Designing a nanobody against a Bacillus ArsR/SmtB family regulator

A protein surface crowded with charges poses an awkward chemical problem. Its side chains are already well served by water, and a binder that covers them must replace those interactions without bringing like charges together. The site studied here, on a metalloregulatory ArsR/SmtB family transcription factor from Bacillus, was such a surface: strands and loops bearing lysine, arginine and glutamate, with a little aromatic surface among them. All structures and binding effects below were computed, not measured, and they could be mistaken.

The target sequence was: MQKTILEIEKISNVLKLLGDKTRLAMMRMIYEQEYCVCNFVDLFQMSQPSISQHLRKLKDAGLVKEERRGQWIYYFMNKESVYYHLVQDVISHVELPHDASTCEDDCCEYN

The starting nanobody (VHH) was: EVQLVESGGGLVQAGGSLRLSCVASGITDSSYHMAWYRQPPGNERDWVATIGTRRTSYADSVKGRFTVSRDNAKNTLYLQMNSLEPEDTATYYCWDGDYSIWGQGTLVTVSS

This is the structural model for those sequences.
Amino acid sequence: MQKTILEIEKISNVLKLLGDKTRLAMMRMIYEQEYCVCNFVDLFQMSQPSISQHLRKLKDAGLVKEERRGQWIYYFMNKESVYYHLVQDVISHVELPHDASTCEDDCCEYN
Amino acid sequence: EVQLVESGGGLVQAGGSLRLSCVASGITDSSYHMAWYRQPPGNERDWVATIGTRRTSYADSVKGRFTVSRDNAKNTLYLQMNSLEPEDTATYYCWDGDYSIWGQGTLVTVSS
């Protein structure tokens, strides 16, 4: 695992993003597997616009990627991010929510 | 440098089958998010199927007929296409979401 040396301002901004309780939990979950917006709406009991705003902040910072699969958008880790290892280090201290699961049966397509 | 090369396209009669392959080269780690897209003649590129970390997803138009799979030892993504219809005619593209790269495409033509 290789560390990348980054500017203080850029690292500070990423840490501020991860300092939010909801976004920190999202990153911990996304590290394990991809999730769609409806998964987070159900798990956090928050409105879809609120969830989408959090995910957009993570995407705009380059921490996650998205893929549109039909009518659903799935989010997964951006392993190409220069922050990838920093995020791993931070979330390694975060407990995975016990109820985290795939969305195969809820709001996502079956296979 | 990571590159994707699709193969297995061709001309097939309606009701037939084809198996597409996408070989990834230059990858040091296995990819966990790979997909097939297709671009019908004169149309936009459409999502077909994705294989992710824990789930596989299919577009409604191909469910039950197409199967995506991968062989990590060969760094190869597959698309098994059964019960092909003329509407499946398209250039099929492989996509690697972890590296944000596309292949050059392989043409599938389904005749009636």

Residues were numbered sequentially along each chain, without an antibody numbering scheme. In the starting model, the binder's CDR1 and CDR2 met the target around Gln33 and Glu34, its framework and CDR2 covered target Glu67 and Arg69, and its CDR3 lay by target Lys65 and Lys79. Each candidate carried mutations to the binder and was made from, and compared with, the running best.

When Gly52→Lys was applied to CDR2, predicted binding went down sharply. The glycine had only grazed target Glu34, and the lysine candidate could not be placed reliably on the target. An acidic neighbour might seem to invite a positive charge, but there was probably too little room for so long a side chain.

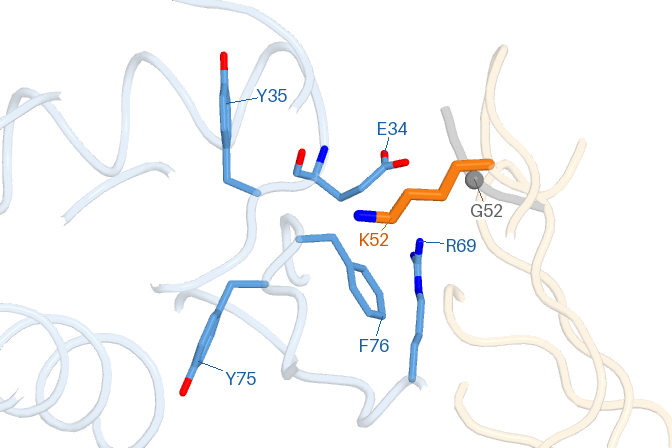
Gly52→Lys overlaid on the earlier pose near target Glu34 and Arg69, with the old side chain gray, the new one orange and target residues blue. These views use one predicted model apiece and draw its polar contacts as dashes; the description keeps to bonds found in a majority of the models.

Ser57→His, also in CDR2, likely favored complex formation, according to the prediction. Serine had hydrogen-bonded to target Arg69. Histidine kept that bond, added hydrogen bonds to target Tyr74 and Asp106, and packed against each of these residues. Its flat, polar ring seems to have supplied reach and surface that serine lacked. This candidate became the running best.

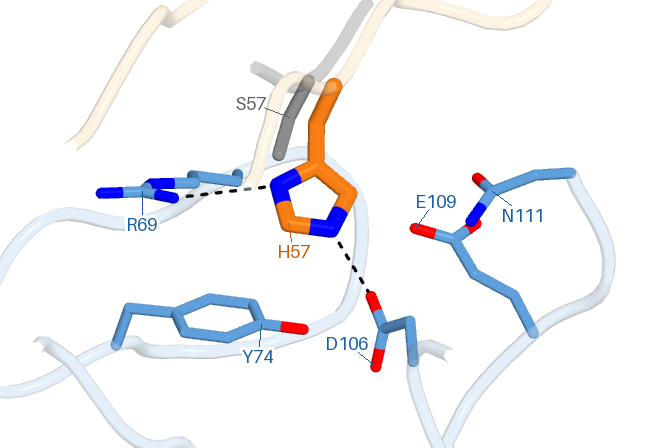
Ser57→His with target Arg69, Tyr74 and Asp106.

According to the structural model, Asp98→Ser in CDR3 greatly decreased binding. The backbone of the aspartate had hydrogen-bonded to target Lys65. Serine lost this bond and engaged target Met77 and Lys79 instead, while binder Thr50 let go of target Glu67 and binder Trp47 left target Gly70. The new local contacts apparently came at the price of a shifted fit elsewhere.

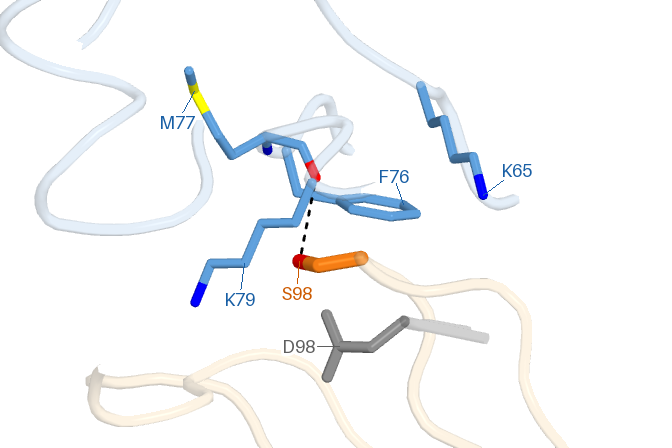
Asp98→Ser with target Lys65, Met77 and Lys79.

Judged against the running best, Ser30→Met, Thr56→Ser and Asp98→Glu together conferred diminished predicted binding. Neither Met30 in CDR1 nor Ser56 in CDR2 held a steady contact. Glu98 kept the backbone bond to target Lys65 and gained a salt bridge and other contacts with target Lys79, but binder Trp47, Thr50 and Thr53 each lost contact. No single mutation could be blamed, though an added salt bridge clearly did not guarantee a better design.

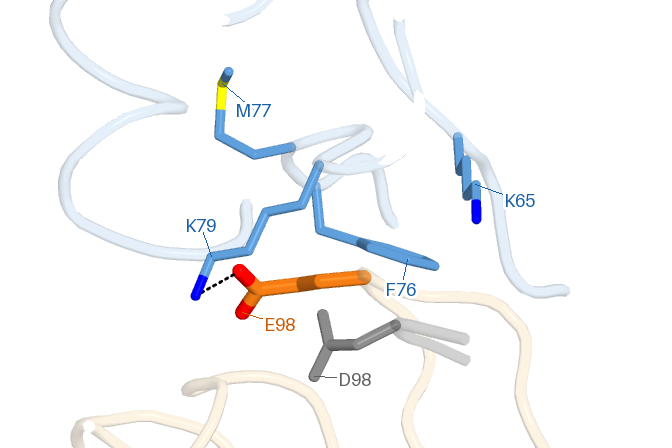
Asp98→Glu with target Lys65 and Lys79.

With His33→Phe applied to CDR1, modelled binding fell steeply. Histidine had rested against target Glu34 and Phe76, whereas the phenylalanine candidate had no dependable pose. A purely hydrocarbon ring could suit the aromatic neighbour, but it has no polar atoms to offer the carboxylate, which may explain the loss.

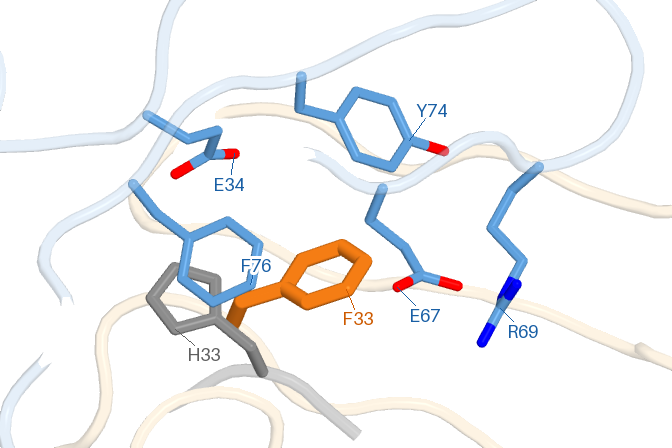
His33→Phe with target Glu34, Glu67 and Phe76.

Arg55→Gly in CDR2 was predicted to favor complex formation. Arginine had packed on target Tyr74 and hydrogen-bonded to target Glu34 and the backbone of Asp105; glycine made no lasting contact. Around it, however, binder Arg54 moved its packing from target Gln33 to Glu34, binder Thr53 rearranged its bond to that glutamate, and binder Tyr37 packed on target Glu67. Removing the side chain may have let the loop settle more comfortably. Gly55 joined His57 in the running best.

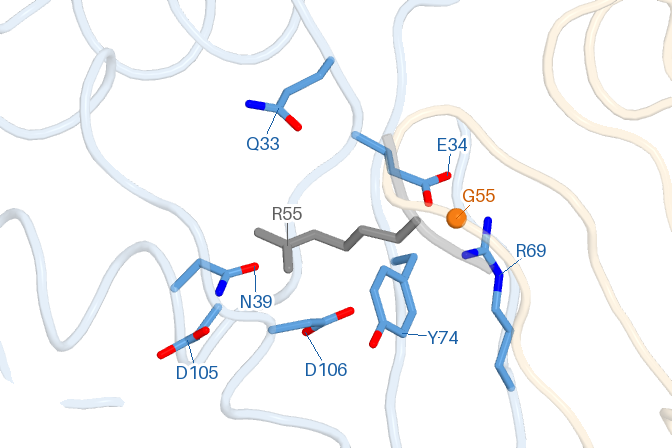
Arg55→Gly with target Glu34, Tyr74 and Asp105.

In the model, Thr50→Asn in CDR2 decreased binding by a wide margin. Threonine had hydrogen-bonded to target Glu67 and packed against both it and Arg69. Asparagine retained only the packing on Arg69. Binder Tyr37 also lost Glu67, and binder His57 lost its hydrogen bond to Arg69, suggesting that the compact threonine helped organize its neighbours.

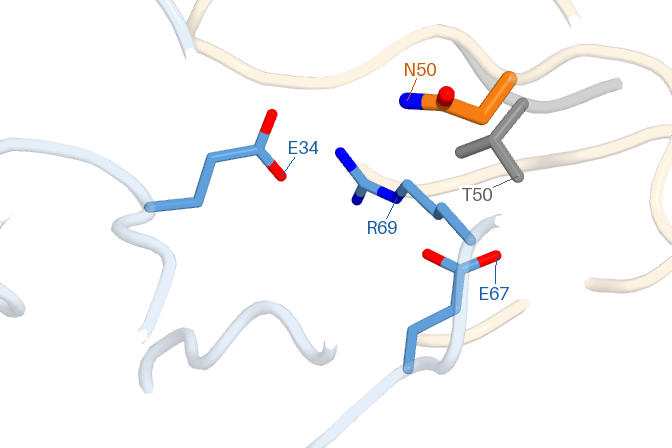
Thr50→Asn with target Glu67 and Arg69.

Against the running best, the combination of Thr50→Ser, Gly52→Ser and Tyr99→Arg conferred much weaker predicted binding. Ser50 kept the hydrogen bond to target Glu67 but, lacking a methyl group, no longer packed on it. Ser52 gained a bond to target Glu34, while binder Arg54 lost bonds to target Gln33 and Glu34. In CDR3, Arg99 merely brushed target Lys65 and Glu80, as tyrosine had. The separate contributions remained unresolved.

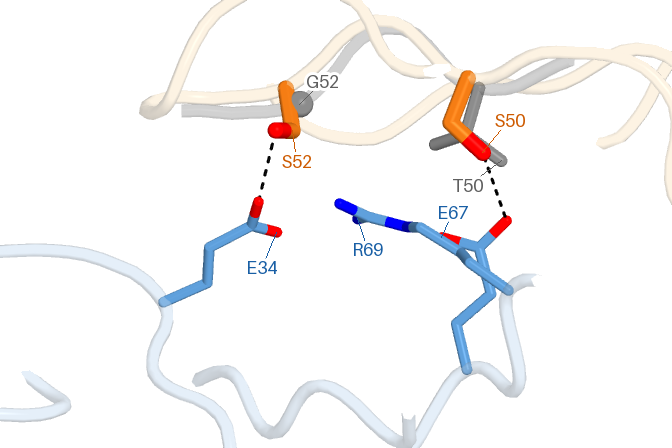
Thr50→Ser and Gly52→Ser with target Glu34, Glu67 and Arg69.

When Gly52→Gln was applied, computed binding dropped sharply. Glutamine hydrogen-bonded to and packed on target Glu34, which glycine had hardly reached. Yet binder His33 lost its packing there, and binder Tyr37 and Trp47 lost packing on target Glu67 and Gly70, respectively, despite some new bonds nearby. As with lysine, a side chain here seemed to crowd the interface.

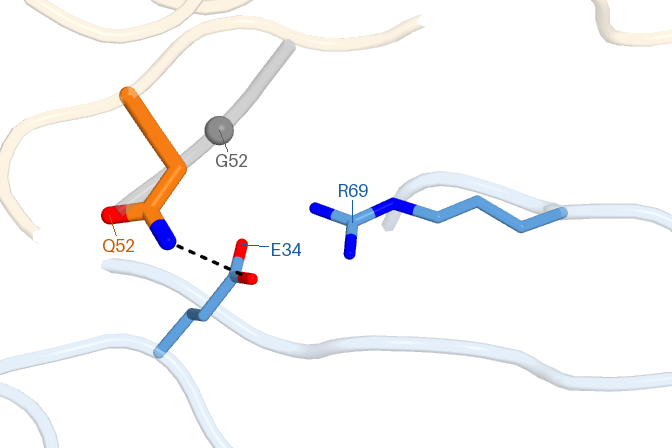
Gly52→Gln with target Glu34 and Arg69.

Thr50→Asp, Asp98→Lys and Tyr99→Phe, taken together, were predicted to strongly disfavor complex formation. No trustworthy pose emerged, so there were no new contacts to read. Asp50 would have put an acid where threonine bonded to target Glu67, and Lys98 a base beside target Lys65. Either repulsion was plausible, but neither was tested alone.

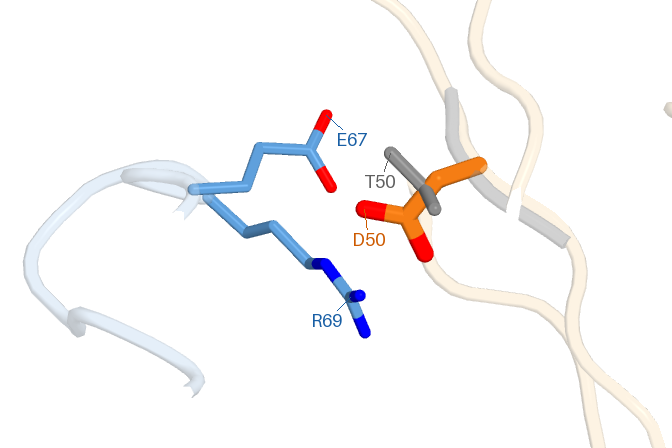
Thr50→Asp overlaid on the earlier pose, with target Glu67 and Arg69.

His33→Phe was tried again, now with Gly55 present, and according to the structural model it greatly decreased binding. Histidine's packing on target Glu34 and Phe76 again gave way to an uncertain pose. The altered CDR2 had evidently not made phenylalanine acceptable.

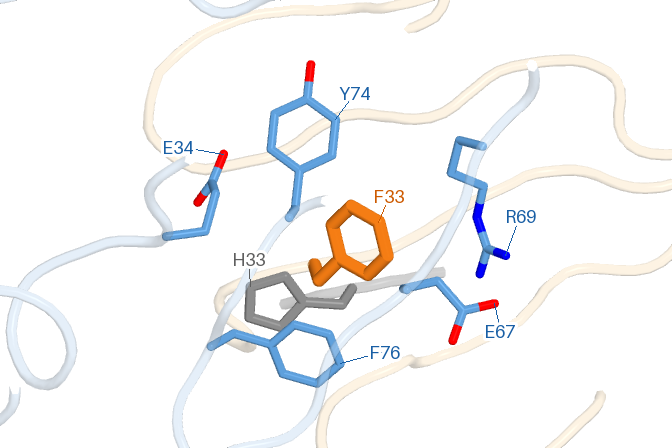
His33→Phe with target Glu34, Tyr74 and Phe76.

Compared with the running best, Arg54→Lys in CDR2 conferred essentially no change in predicted binding. Arginine had formed a salt bridge with target Asp106 and hydrogen bonds to target Gln33 and the backbone of Asp105. Lysine instead packed on target Gln33 and Tyr35 and bonded to target Asn39. Both residues packed on target Glu34 and bonded to it through their backbone, so the side-chain tip appeared to matter little. Arg54 stayed.

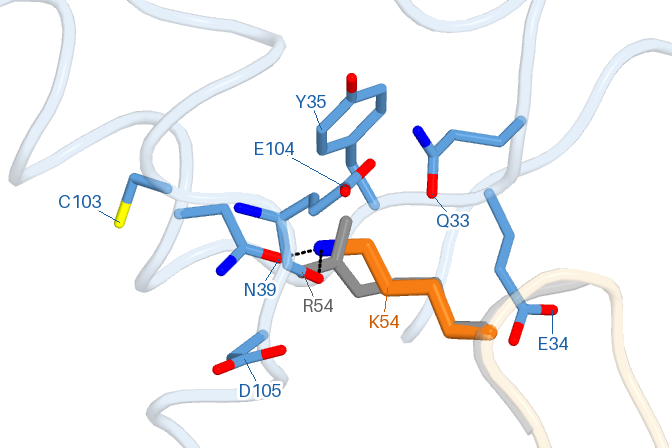
Arg54→Lys with target Gln33, Glu34, Tyr35 and Asn39.

When Tyr32→Glu, Arg54→Ser and Thr56→Ile were applied together, predicted binding went up. In CDR1, Glu32 replaced tyrosine's packing on target Lys79 with a salt bridge. Ser54 gave up arginine's distant contacts but kept those with target Glu34 and added a side-chain hydrogen bond to it. Ile56 had no steady partner. Binder His33 now hydrogen-bonded to target Glu34 in place of packing on it, and binder His57 lost its bond to target Asp106. The charge pairing was an attractive explanation, but the credit belonged to the set, all of which entered the running best.

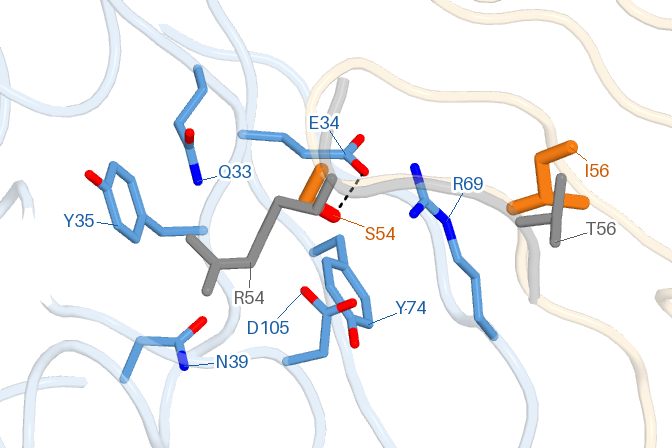
Arg54→Ser and Thr56→Ile with target Gln33, Glu34 and Tyr35.

Glu32→Tyr, His33→Phe and Ser54→Arg in combination likely disfavored complex formation, and the predicted loss was large. Tyr32 traded the salt bridge with target Lys79 for packing. Phe33 packed on target Glu34 and Phe76 but could not supply histidine's hydrogen bond, and Arg54 formed a salt bridge with target Asp105. The result agreed with the earlier phenylalanine candidates, although the reversions at 32 and 54 might also have contributed.

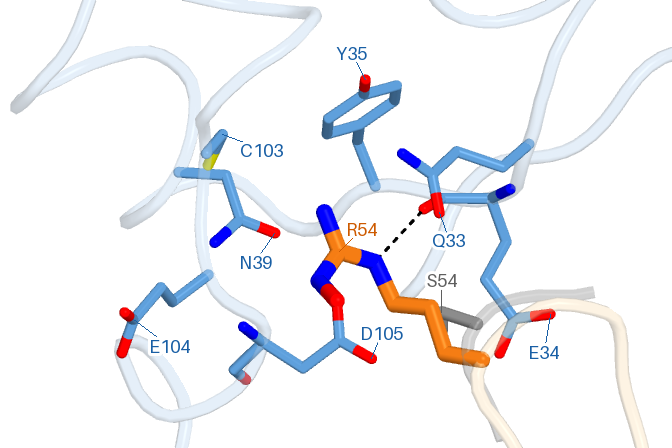
Ser54→Arg with target Glu34, Tyr35 and Asp105.

According to the model, Gly97→Glu in CDR3 severely decreased binding. Glycine had hydrogen-bonded to target Lys65 through its backbone, and with glutamate the complex had no well-defined arrangement. The loop may have needed glycine's small size or its unusual backbone freedom.

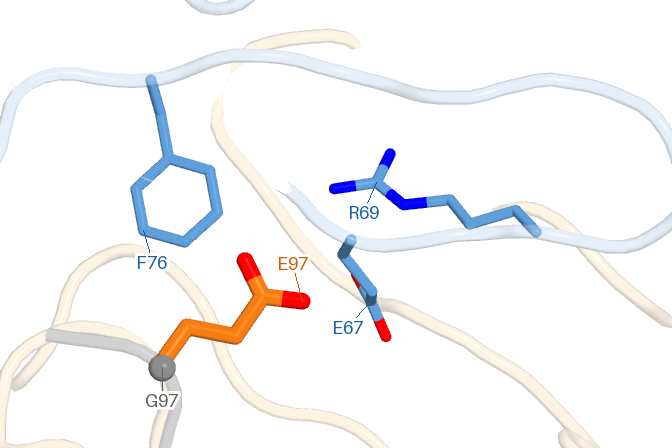
Gly97→Glu overlaid on the earlier pose, with target Glu67, Arg69 and Phe76.

Judged against the running best, Asp98→Gly conferred diminished predicted binding. The backbone bond to target Lys65 survived, so the contacts did not explain the decline. Considering the serine and glutamate candidates too, aspartate may have offered a useful combination of short length and negative charge near the target's lysines.

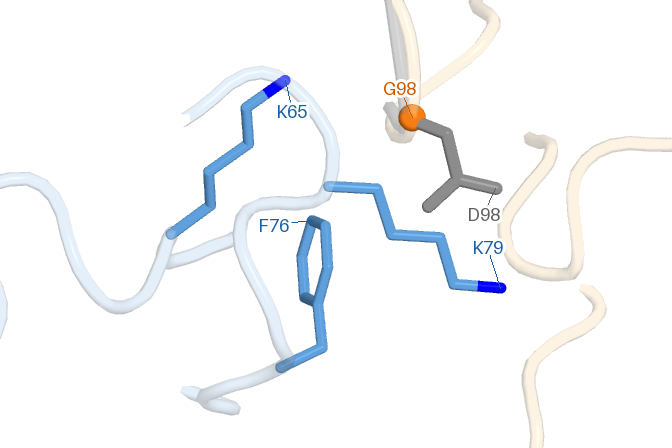
Asp98→Gly with target Lys65 and Lys79.

With Gly97→Asp applied, modelled binding went down steeply. In place of glycine's backbone bond to target Lys65, there was again no credible pose. A shorter acid fared as poorly as glutamate, consistent with a demand for glycine, although an aversion to negative charge could not be excluded.

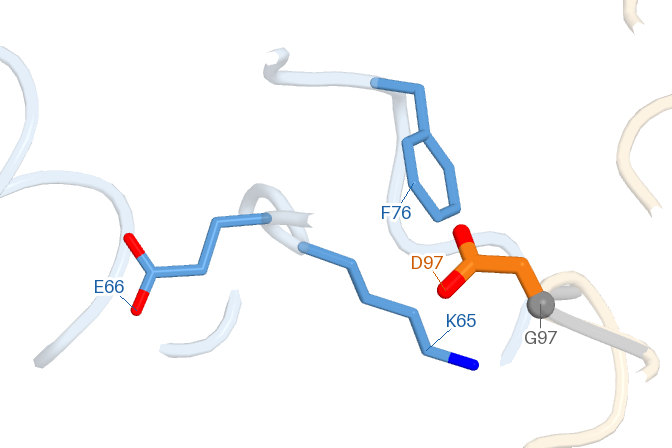
Gly97→Asp overlaid on the earlier pose, with target Lys65, Glu66 and Phe76.

Ser100→Leu in CDR3 was predicted to heavily disfavor complex formation. Serine had hydrogen-bonded to target Lys65, and the leucine candidate could not be positioned with confidence. Replacing a hydroxyl with a bulky hydrocarbon probably deprived the lysine of a polar partner.

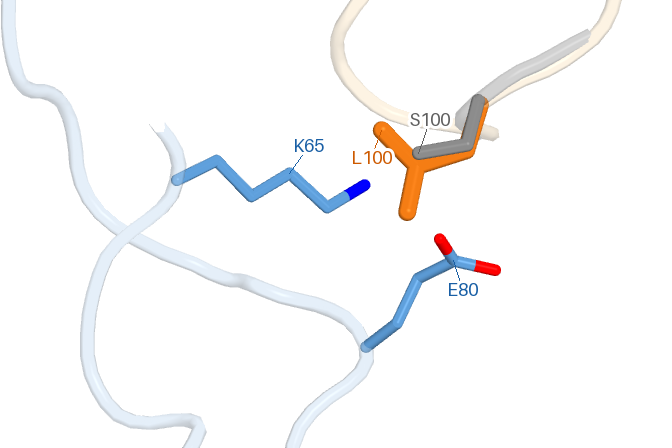
Ser100→Leu overlaid on the earlier pose, with target Lys65 and Glu80.

According to the structural model, Ser54→Met left binding about the same. Methionine lost serine's side-chain bond to target Glu34, kept the backbone bond and packing, and also lay against target Asp105. This position again seemed tolerant, and Ser54 was retained.

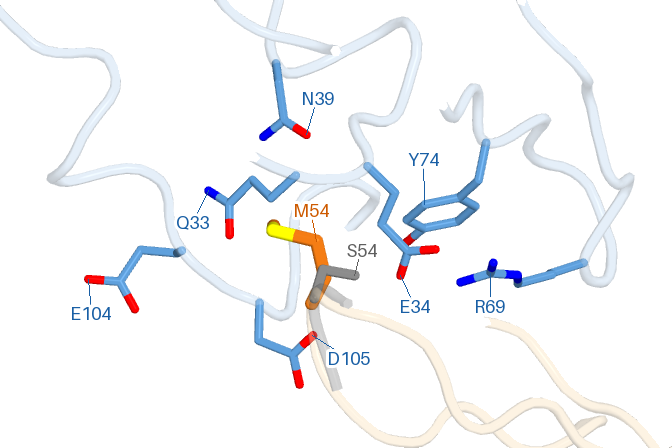
Ser54→Met with target Glu34 and Asp105.

The best design overall carried Tyr32→Glu, Arg54→Ser, Arg55→Gly, Thr56→Ile and Ser57→His. It was predicted to bind far better than the starting nanobody, and its interface was modelled with confidence.

Its sequence was: EVQLVESGGGLVQAGGSLRLSCVASGITDSSEHMAWYRQPPGNERDWVATIGTSGIHYADSVKGRFTVSRDNAKNTLYLQMNSLEPEDTATYYCWDGDYSIWGQGTLVTVSS

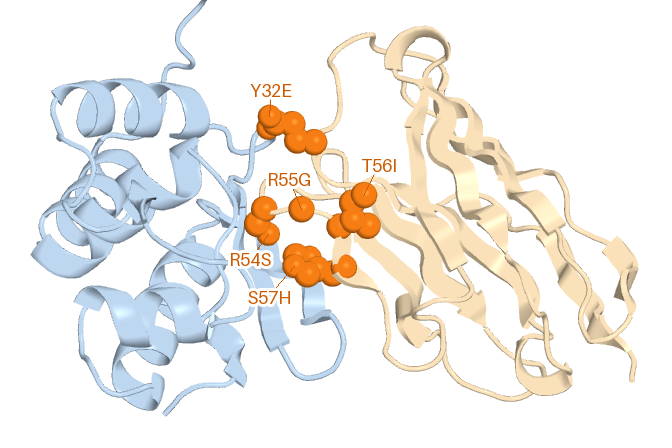
The whole final complex, with the target pale blue, the binder pale orange and side chains that differ from the start as orange spheres.

For this target, the predictions favored a close fit built from compact polar side chains and well-placed rings. Target Glu67 and Arg69 were served by binder Thr50, with its hydroxyl and methyl group, and by a polar ring at binder 57 that also reached target Tyr74. Binder Tyr37, Trp47 and Trp95 supplied aromatic packing around them, though these were never varied. Target Glu34 and Phe76 were best met by histidine at binder 33, with Thr53 and the backbone of the permissive position 54 also holding the glutamate. Target Lys65 called for binder Gly97, Asp98 and a small hydroxyl side chain at 100, and an acid at binder 32 paired with target Lys79 as part of a favorable set.

The predictions also favored glycine at binder 52 and 55. They argued against side chains at 52 or 97, phenylalanine at 33, a bulky hydrophobic residue at 100, and the replacements tried for Thr50 and Asp98. Above all, they argued against buying a new local contact at the cost of the fit around target Glu34, Lys65 and Glu67.